Client: The target is the DNA-binding response regulator CzrR from Pseudomonas: MKDSTSLLIFLRVELTTKEFALLRLLMSHPGEALTRSQIISLVWDMNFDCDTNVIDVAIRRLRAKIDDPFENKLIHTLRGVGYVIEERS

The starting minibinder is: SEELEEARRFAAMTPEERLEDFAESARQILGPEVFASGLRVEPTPDGEPVARPRPGAPRTPRGERYLAQARILRKLLRRQLAQAEAKVRAAQ

Co-folded model of the target and the binder:
């Protein structure tokens, strides 16, 4: 018996564990900007003074796989705030 | 490879299989109560799954959040299907 849908299996084959967790986190807050502190706390299970570049790198890699091939983007950068997933026209 | 095999399986789903797959993906990704909010999954005339509010369902903040989530999931499904089809074509 399959524990996951074909979409979830396909995404897990294409995405690393962290990329998938990041996508799930963004999707659980549609239209809501999440700060880098929120993301690192919830995805990396850490609360330390770390290089926030790890989040920017993960976002870039996620975009390359789900967003960059398409004209209308789902993942957006809000400068000085963080990241959001939402539909825009 | 495993990637190609999954792409072929994903690309070969029937409209009925896509409807069930979308509904279950929504439960697993968005939470098991996603459809208790007044949404249901329906096929478009082209067989594409879409989440819509039930007729007469009250508008609630929770229901609107789930609708927004389901619309993003639908776009992800469409994107992954397009990429899977491209991988299958490239392998032929």
């Amino acid at each position: 018996m399959k524990d996951s849908t074909s979409l979830l299996i396909f995404l897990r084959v294409e995405l690393t564990t962290k990329e998938f967790a990041l996508l799930r986190l963004l999707m659980s807050h549609p239209g809501e900007a999440l700060t880098r502190s929120q993301i690192i706390s919830l995805v990396w299970d850490m609360n330390f003074d770390c290089d926030t570049n790890v989040i920017d790198v993960a976002i870039r890699r996620l975009r390359a796989k789900i967003d960059d091939p398409f004209e209308n983007k789902l993942i957006h950068t809000l400068r000085g705030v963080g990241y959001v997933i939402e539909e825009r026209s | 490879s495993e990637e190609l095999e999954e792409a072929r399986r994903f690309a070969a789903m029937t409209p009925e299989e896509r409807l069930e797959d979308f509904a279950e993906s929504a439960r697993q990704i968005l939470g098991p109560e996603v459809f208790a909010s007044g949404l249901r999954v329906e096929p478009t005339p082209d067989g594409e799954p879409v989440a819509r509010p039930r007729p007469g369902a009250p508008r609630t903040p929770r229901g609107e959040r789930y609708l927004a989530q389901a619309r993003i999931l639908r776009k992800l499904l469409r994107r992954q299907l397009a990429q899977a089809e491209a991988k299958v074509r490239a392998a032929q």

Consultant: Every structure and outcome here is a model's prediction rather than an experimental measurement.

Client: The first mutant changes binder Asp21 to Glu, Ser25 to Ile and Arg79 to Ile. Asp21 hydrogen-bonds to target Ser6, and Ser25 to target Thr5. Arg79 forms a salt bridge with target Asp67 and hydrogen-bonds to the backbone of Ile66 and Asn72. Does predicted binding drop?

Consultant: Yes, steeply. Glu21 only grazes target Ser6, Ile25 rests on Leu7, and Ile79 on Ile66 and Phe70. All those polar bonds disappear, which probably explains the loss, though no single replacement can be blamed.

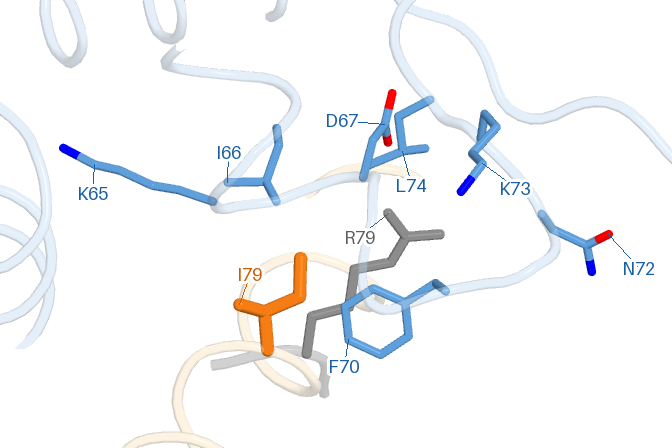
Binder Arg79 to Ile near target Ile66, Asp67 and Asn72, with the old side chain gray, the new one orange and target residues blue. Only one of the repeated predictions is pictured each time, with dashes for its possible hydrogen bonds; the discussion ignores those that don't recur across predictions.

Client: Next come Glu2 to Lys, Leu76 to Glu and Gln80 to Asn. Glu2 has no lasting contact, Leu76 nestles among target Leu23, Met27, Ile66 and Leu74, and Gln80 lies on target Leu7 and Phe10. Is the modelled grip firmer than the starting design's?

Consultant: No, far looser, and the binder docks differently. Lys2 and Glu76 find no steady partner, while Asn80 skims target Asp3 and Met27. Burying a charge in a hydrophobic pocket is costly, so Glu76 is the likeliest cause.

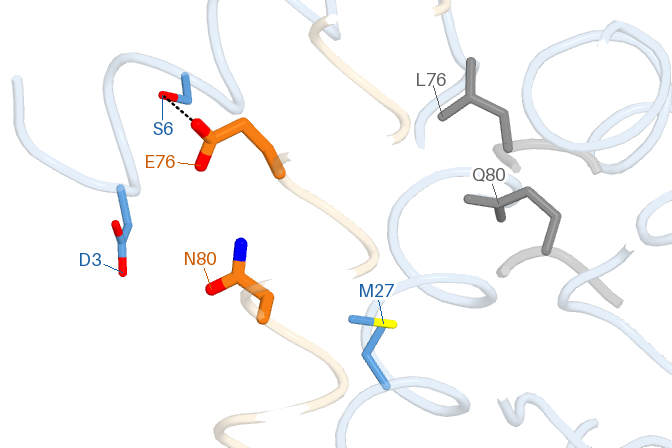
Leu76 to Glu and Gln80 to Asn, with target Asp3, Ser6 and Met27 and the old binder overlaid on the new pose.

Client: Binder Ile29 sits against target Leu8 and Met27. Is Ile29 to Glu predicted to bind more strongly?

Consultant: No, much more weakly. The binder shifts, and Glu29 just brushes target Asp3 and Ser4. A carboxylate presumably cannot stand in for isoleucine against those nonpolar side chains.

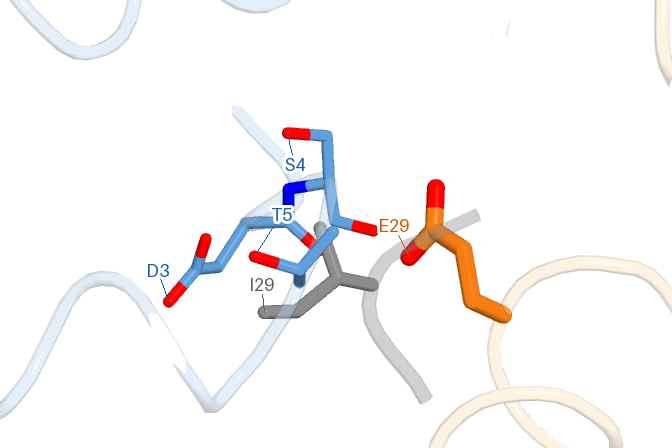
Ile29 to Glu near target Asp3, Ser4 and Thr5, with the old binder overlaid on the new pose.

Client: Binder Ile72 touches target Met27 and Ile85. Is Ile72 to Leu better, worse or the same for predicted binding?

Consultant: About the same, so the starting design remains the current lead. Leu72 keeps both partners and adds target Pro30 and Glu86. Either branched hydrophobic shape seems to fit.

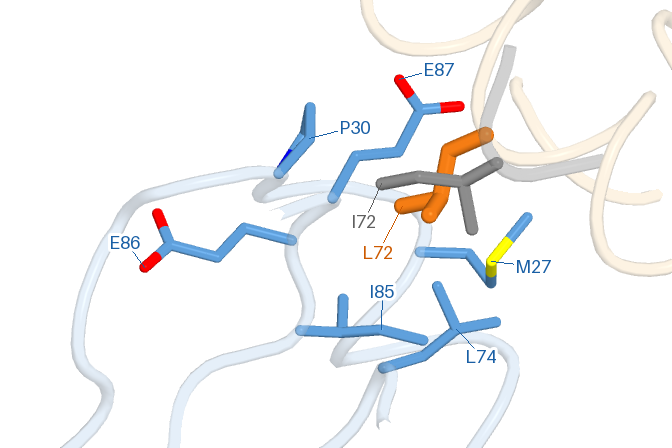
Ile72 to Leu among target Met27, Pro30, Ile85 and Glu86.

Client: Judge Leu76 to His with Gln80 to Met, the first in the hydrophobic pocket and the second on target Leu7 and Phe10. Does computed binding fall?

Consultant: Yes, sharply. The pose moves, and both new residues settle on target Leu11 instead. Histidine's polar ring may suit the pocket poorly, but this pairing cannot tell us what Met80 does alone.

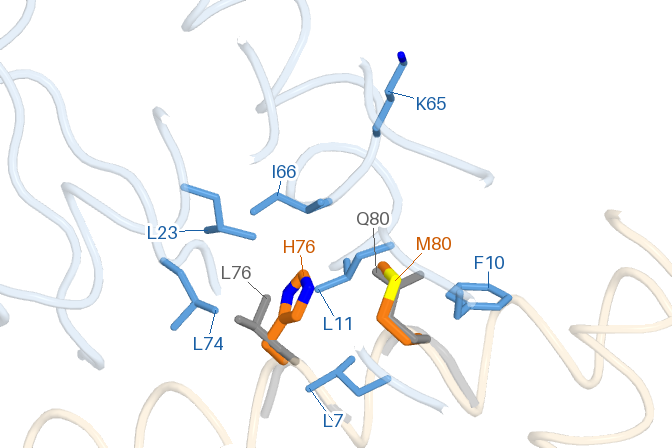
Leu76 to His and Gln80 to Met, with target Leu7, Phe10, Leu11, Leu23 and Ile66.

Client: Would Ile29 to Asp, at the contact with target Leu8 and Met27, be expected to hold the target more firmly than the current lead?

Consultant: No, less firmly, though the loss is smaller than with glutamate. The binder shifts again, leaving Asp29 against target Asp3. Both acids abandon the nonpolar patch, suggesting that this position needs a hydrophobic residue.

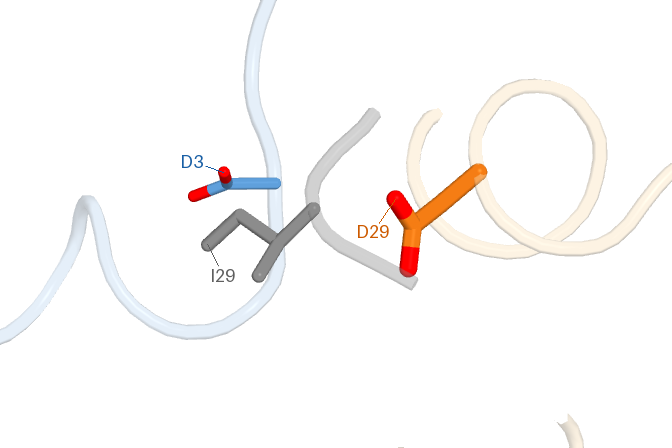
Ile29 to Asp beside target Asp3, with the old binder overlaid on the new pose.

Client: Binder Glu3 leans on target Val13, near the like charge of Glu14. Is Glu3 to Asp predicted to bind more strongly?

Consultant: No, it appears comparable and is not kept. The shorter Asp3 hardly reaches target Val13. Moving away from the like charge might offset that, or the position may matter little.

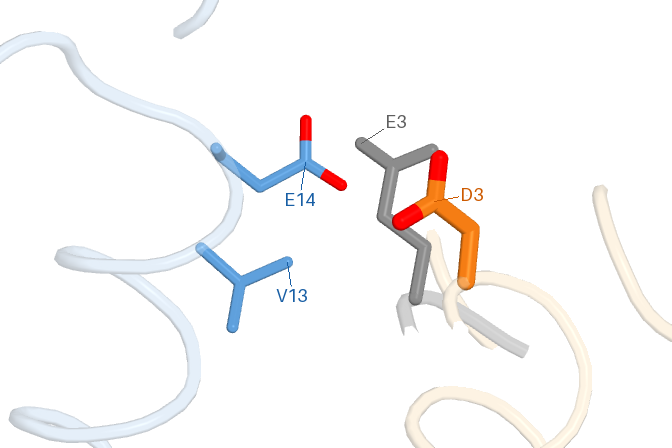
Glu3 to Asp near target Val13 and Glu14.

Client: Take Glu24 to Ala with Gln28 to Pro. The old residues touch target Thr5 and Leu8, respectively. Better, worse or the same in the predictions?

Consultant: Worse. Ala24 and Pro28 keep those partners, so the contacts do not explain it. Proline lacks a backbone amide hydrogen and may strain the binder's second helix, although the alanine could also contribute.

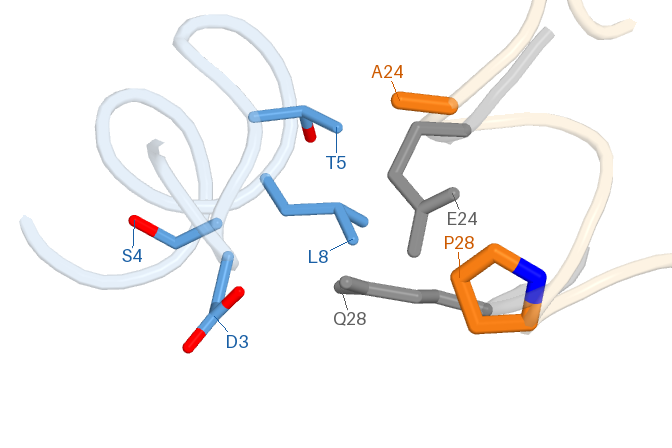
Glu24 to Ala and Gln28 to Pro near target Ser4, Thr5 and Leu8.

Client: Judge Glu2 to Ile with Leu77 to Phe. Glu2 has no regular partner, and Leu77 only grazes target Leu7. Does predicted binding drop?

Consultant: No, it climbs, and this mutant becomes the current lead. Neither new residue touches the target consistently, so the contacts offer no explanation, and neither replacement can take the credit alone.

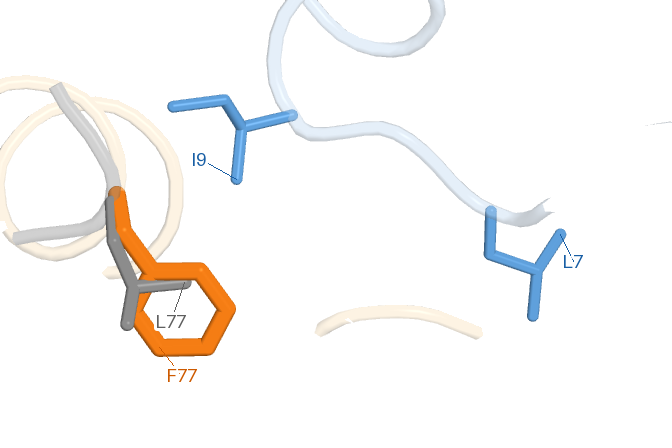
Leu77 to Phe near target Leu7 and Ile9.

Client: With binder Phe77 making no steady contact, does Phe77 to Tyr give a firmer modelled hold than the current lead?

Consultant: No, about as firm, so Phe77 stays. Tyr77 reaches target Leu7, but binder Ile29 trades target Met27 for Leu7 and binder Asp21 loses a hydrogen bond. The gains and losses may cancel.

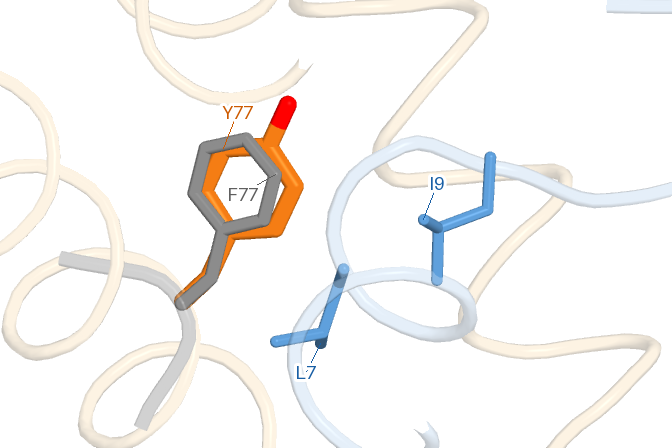
Phe77 to Tyr near target Leu7 and Ile9.

Client: Now Glu3 to Arg and Gln69 to His. Glu3 is near target Glu14, while Gln69 touches target Pro30 and hydrogen-bonds to the Met27 backbone. Is stronger binding predicted?

Consultant: No, weaker. Arg3 forms no salt bridge despite its opposite charge. His69 lies against target Ser28 and Pro30 without the hydrogen bond, a plausible but unisolated cause.

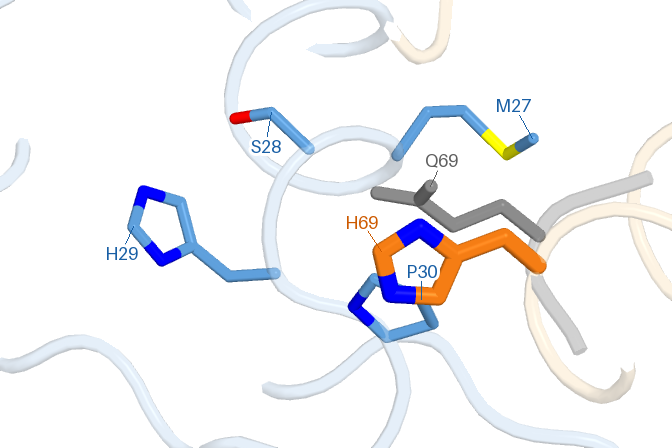
Gln69 to His beside target Met27, Ser28 and Pro30.

Client: Binder Arg8 has no lasting contact with the target. Is Arg8 to Met computed to be better, worse or the same?

Consultant: Much the same, and it is not adopted. Met8 also stays clear, which probably explains the indifference, although binder Leu76 picks up target Leu11 and binder Gln80 hydrogen-bonds to target Glu14.

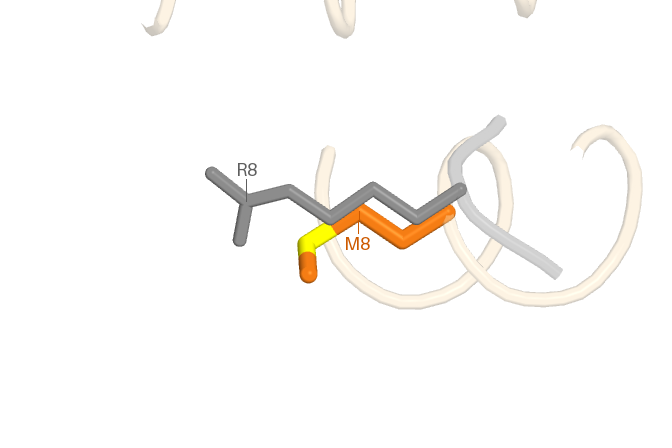
Arg8 to Met, with no target residue close enough to draw.

Client: In the current lead, Ile72 touches target Met27, Pro30, Leu74, Ile85 and Glu86. Does predicted binding drop with Ile72 to Lys?

Consultant: Yes, heavily. The binder shifts and Lys72 finds no stable partner. Since leucine is tolerated here, the likely problem is a charge on a mostly hydrophobic surface.

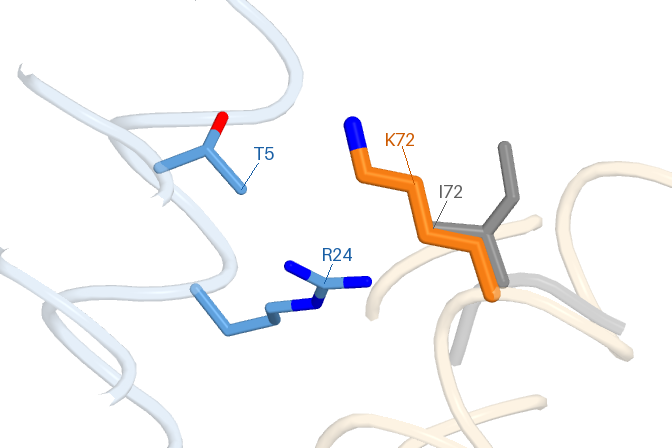
Ile72 to Lys, with target Thr5 and Arg24 and the old binder overlaid on the new pose.

Client: Consider Glu3 to Asp, Ile72 to Glu and Phe77 to Tyr. Glu3 is near target Glu14, Ile72 covers the patch around target Met27 and Ile85, and Phe77 has no steady partner. Is the expected hold firmer?

Consultant: No, far less firm, and the pose moves. Asp3 makes no lasting contact, Tyr77 meets target Leu7 and Leu8, and Glu72 retains only Met27 and Pro30. Asp3 and Tyr77 each make little difference alone, which points to Glu72. Neither charge seems welcome there.

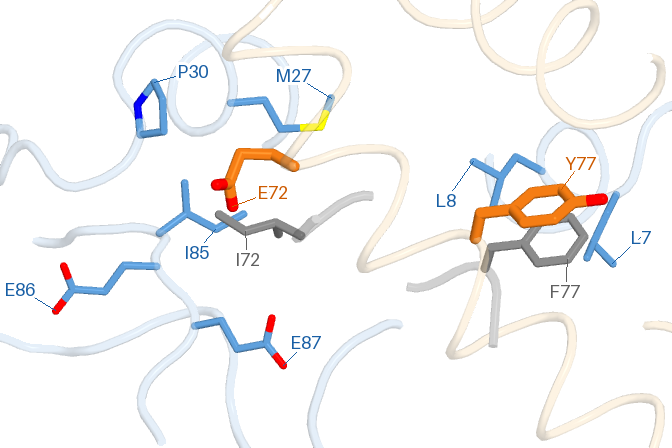
Ile72 to Glu and Phe77 to Tyr, with target Leu7, Leu8, Met27, Pro30 and Ile85.

Client: Binder Gln28 rests on target Leu8, and its backbone hydrogen-bonds to target Arg24. Is Gln28 to Met predicted to bind more strongly?

Consultant: Yes, and it joins Ile2 and Phe77 in the current lead. Met28 keeps both interactions and extends across target Asp3, Ser4 and Thr5. Its flexible, nonpolar chain probably covers this stretch more snugly, while suiting a helix better than proline does.

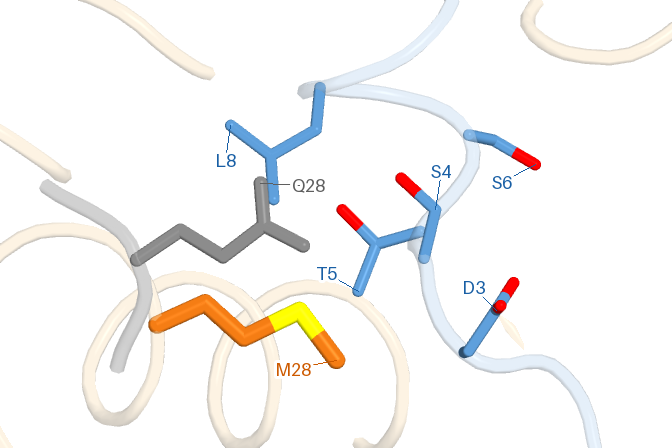
Gln28 to Met against target Asp3, Ser4, Thr5 and Leu8.

Client: Next are Phe77 to Ala and Gln80 to Glu. Phe77 now touches target Leu7, and Gln80 touches target Leu7, Phe10 and Leu11. Better, worse or the same for modelled binding?

Consultant: Far worse. Ala77 loses contact, and Glu80 keeps target Phe10 and Leu11 but not Leu7. Uncovering that leucine and placing a charge among hydrophobic residues could each be costly.

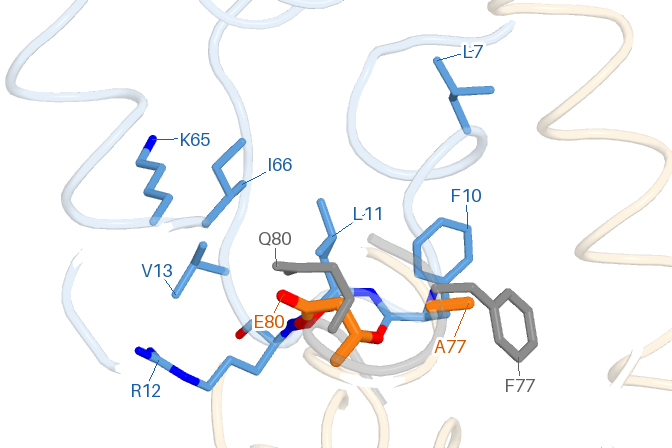
Phe77 to Ala and Gln80 to Glu near target Leu7, Phe10 and Leu11.

Client: Judge Gln80 to Tyr alone, against those same three target residues. Does predicted binding fall?

Consultant: Yes, by a lot. Tyr80 touches target Leu7 and Leu11 but loses Phe10, and the binder's first helix lets go of target Ile9, Phe10 and Val13. The rigid ring may be too bulky for this spot.

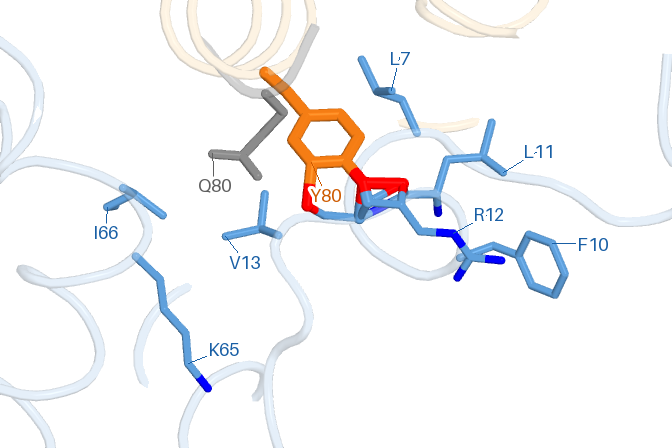
Gln80 to Tyr near target Leu7, Phe10, Leu11 and Val13.

Client: What about Leu30 to Phe, Gln80 to Met and Gln83 to Leu? Leu30 skims target Met27, and Gln80 lies on target Leu7, Phe10 and Leu11. Gln83 touches target Phe70 and hydrogen-bonds to the Lys65 backbone. Is the computed hold firmer than the current lead's?

Consultant: Yes, firmer, and all three are kept. Phe30 meets target Met27 and Ser28, Met80 adds Ile66 to its partners, and Leu83 stays on Phe70 without the hydrogen bond. Broader hydrophobic contact is the likely reason, though the credit cannot be divided. Met80's success in this company also suggests that His76 drove the earlier loss.

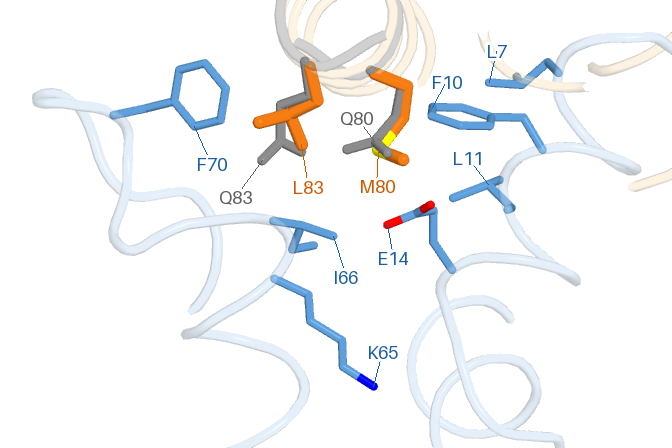
Gln80 to Met and Gln83 to Leu among target Leu7, Phe10, Leu11, Ile66 and Phe70.

Client: Which design comes out best overall?

Consultant: That last mutant, predicted to bind far better than the start. It carries Ile2, Met28, Phe30, Phe77, Met80 and Leu83: SIELEEARRFAAMTPEERLEDFAESARMIFGPEVFASGLRVEPTPDGEPVARPRPGAPRTPRGERYLAQARILRKLFRRMLALAEAKVRAAQ

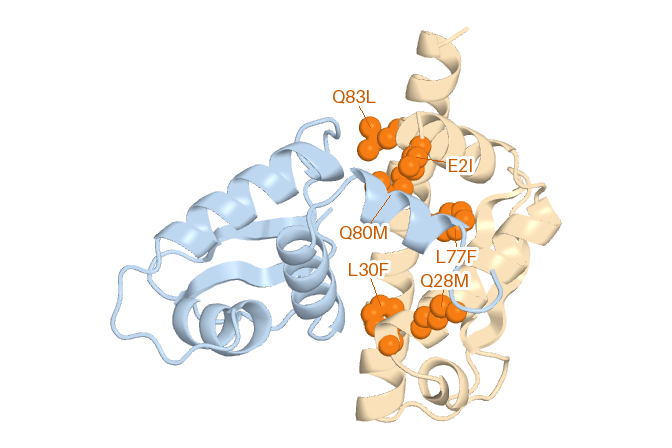
The final complex, with the target pale blue, the binder pale orange and side chains that differ from the start as orange spheres.

Client: What does this target want from a binder?

Consultant: The predictions favor a hydrophobic center: binder Leu76 among target Leu23, Met27 and Ile66, isoleucine or leucine at binder position 72 against target Met27 and Ile85, and binder Ile29 on target Leu8. Flexible methionine suits position 28 and, alongside Phe30 and Leu83, position 80. Position 77 accepts phenylalanine or tyrosine.

Around that center, they favor keeping binder Asp21, Ser25, Gln69 and Arg79, which bond to the target's backbone, Thr5 or Asp67, although these are changed only in combinations. Positions 3 and 8 seem more forgiving. They disfavor acids at 29, either charge at 72 and tyrosine at 80, and, on evidence from combined replacements, polar residues at 76, glutamate at 80, alanine at 77 and proline at 28.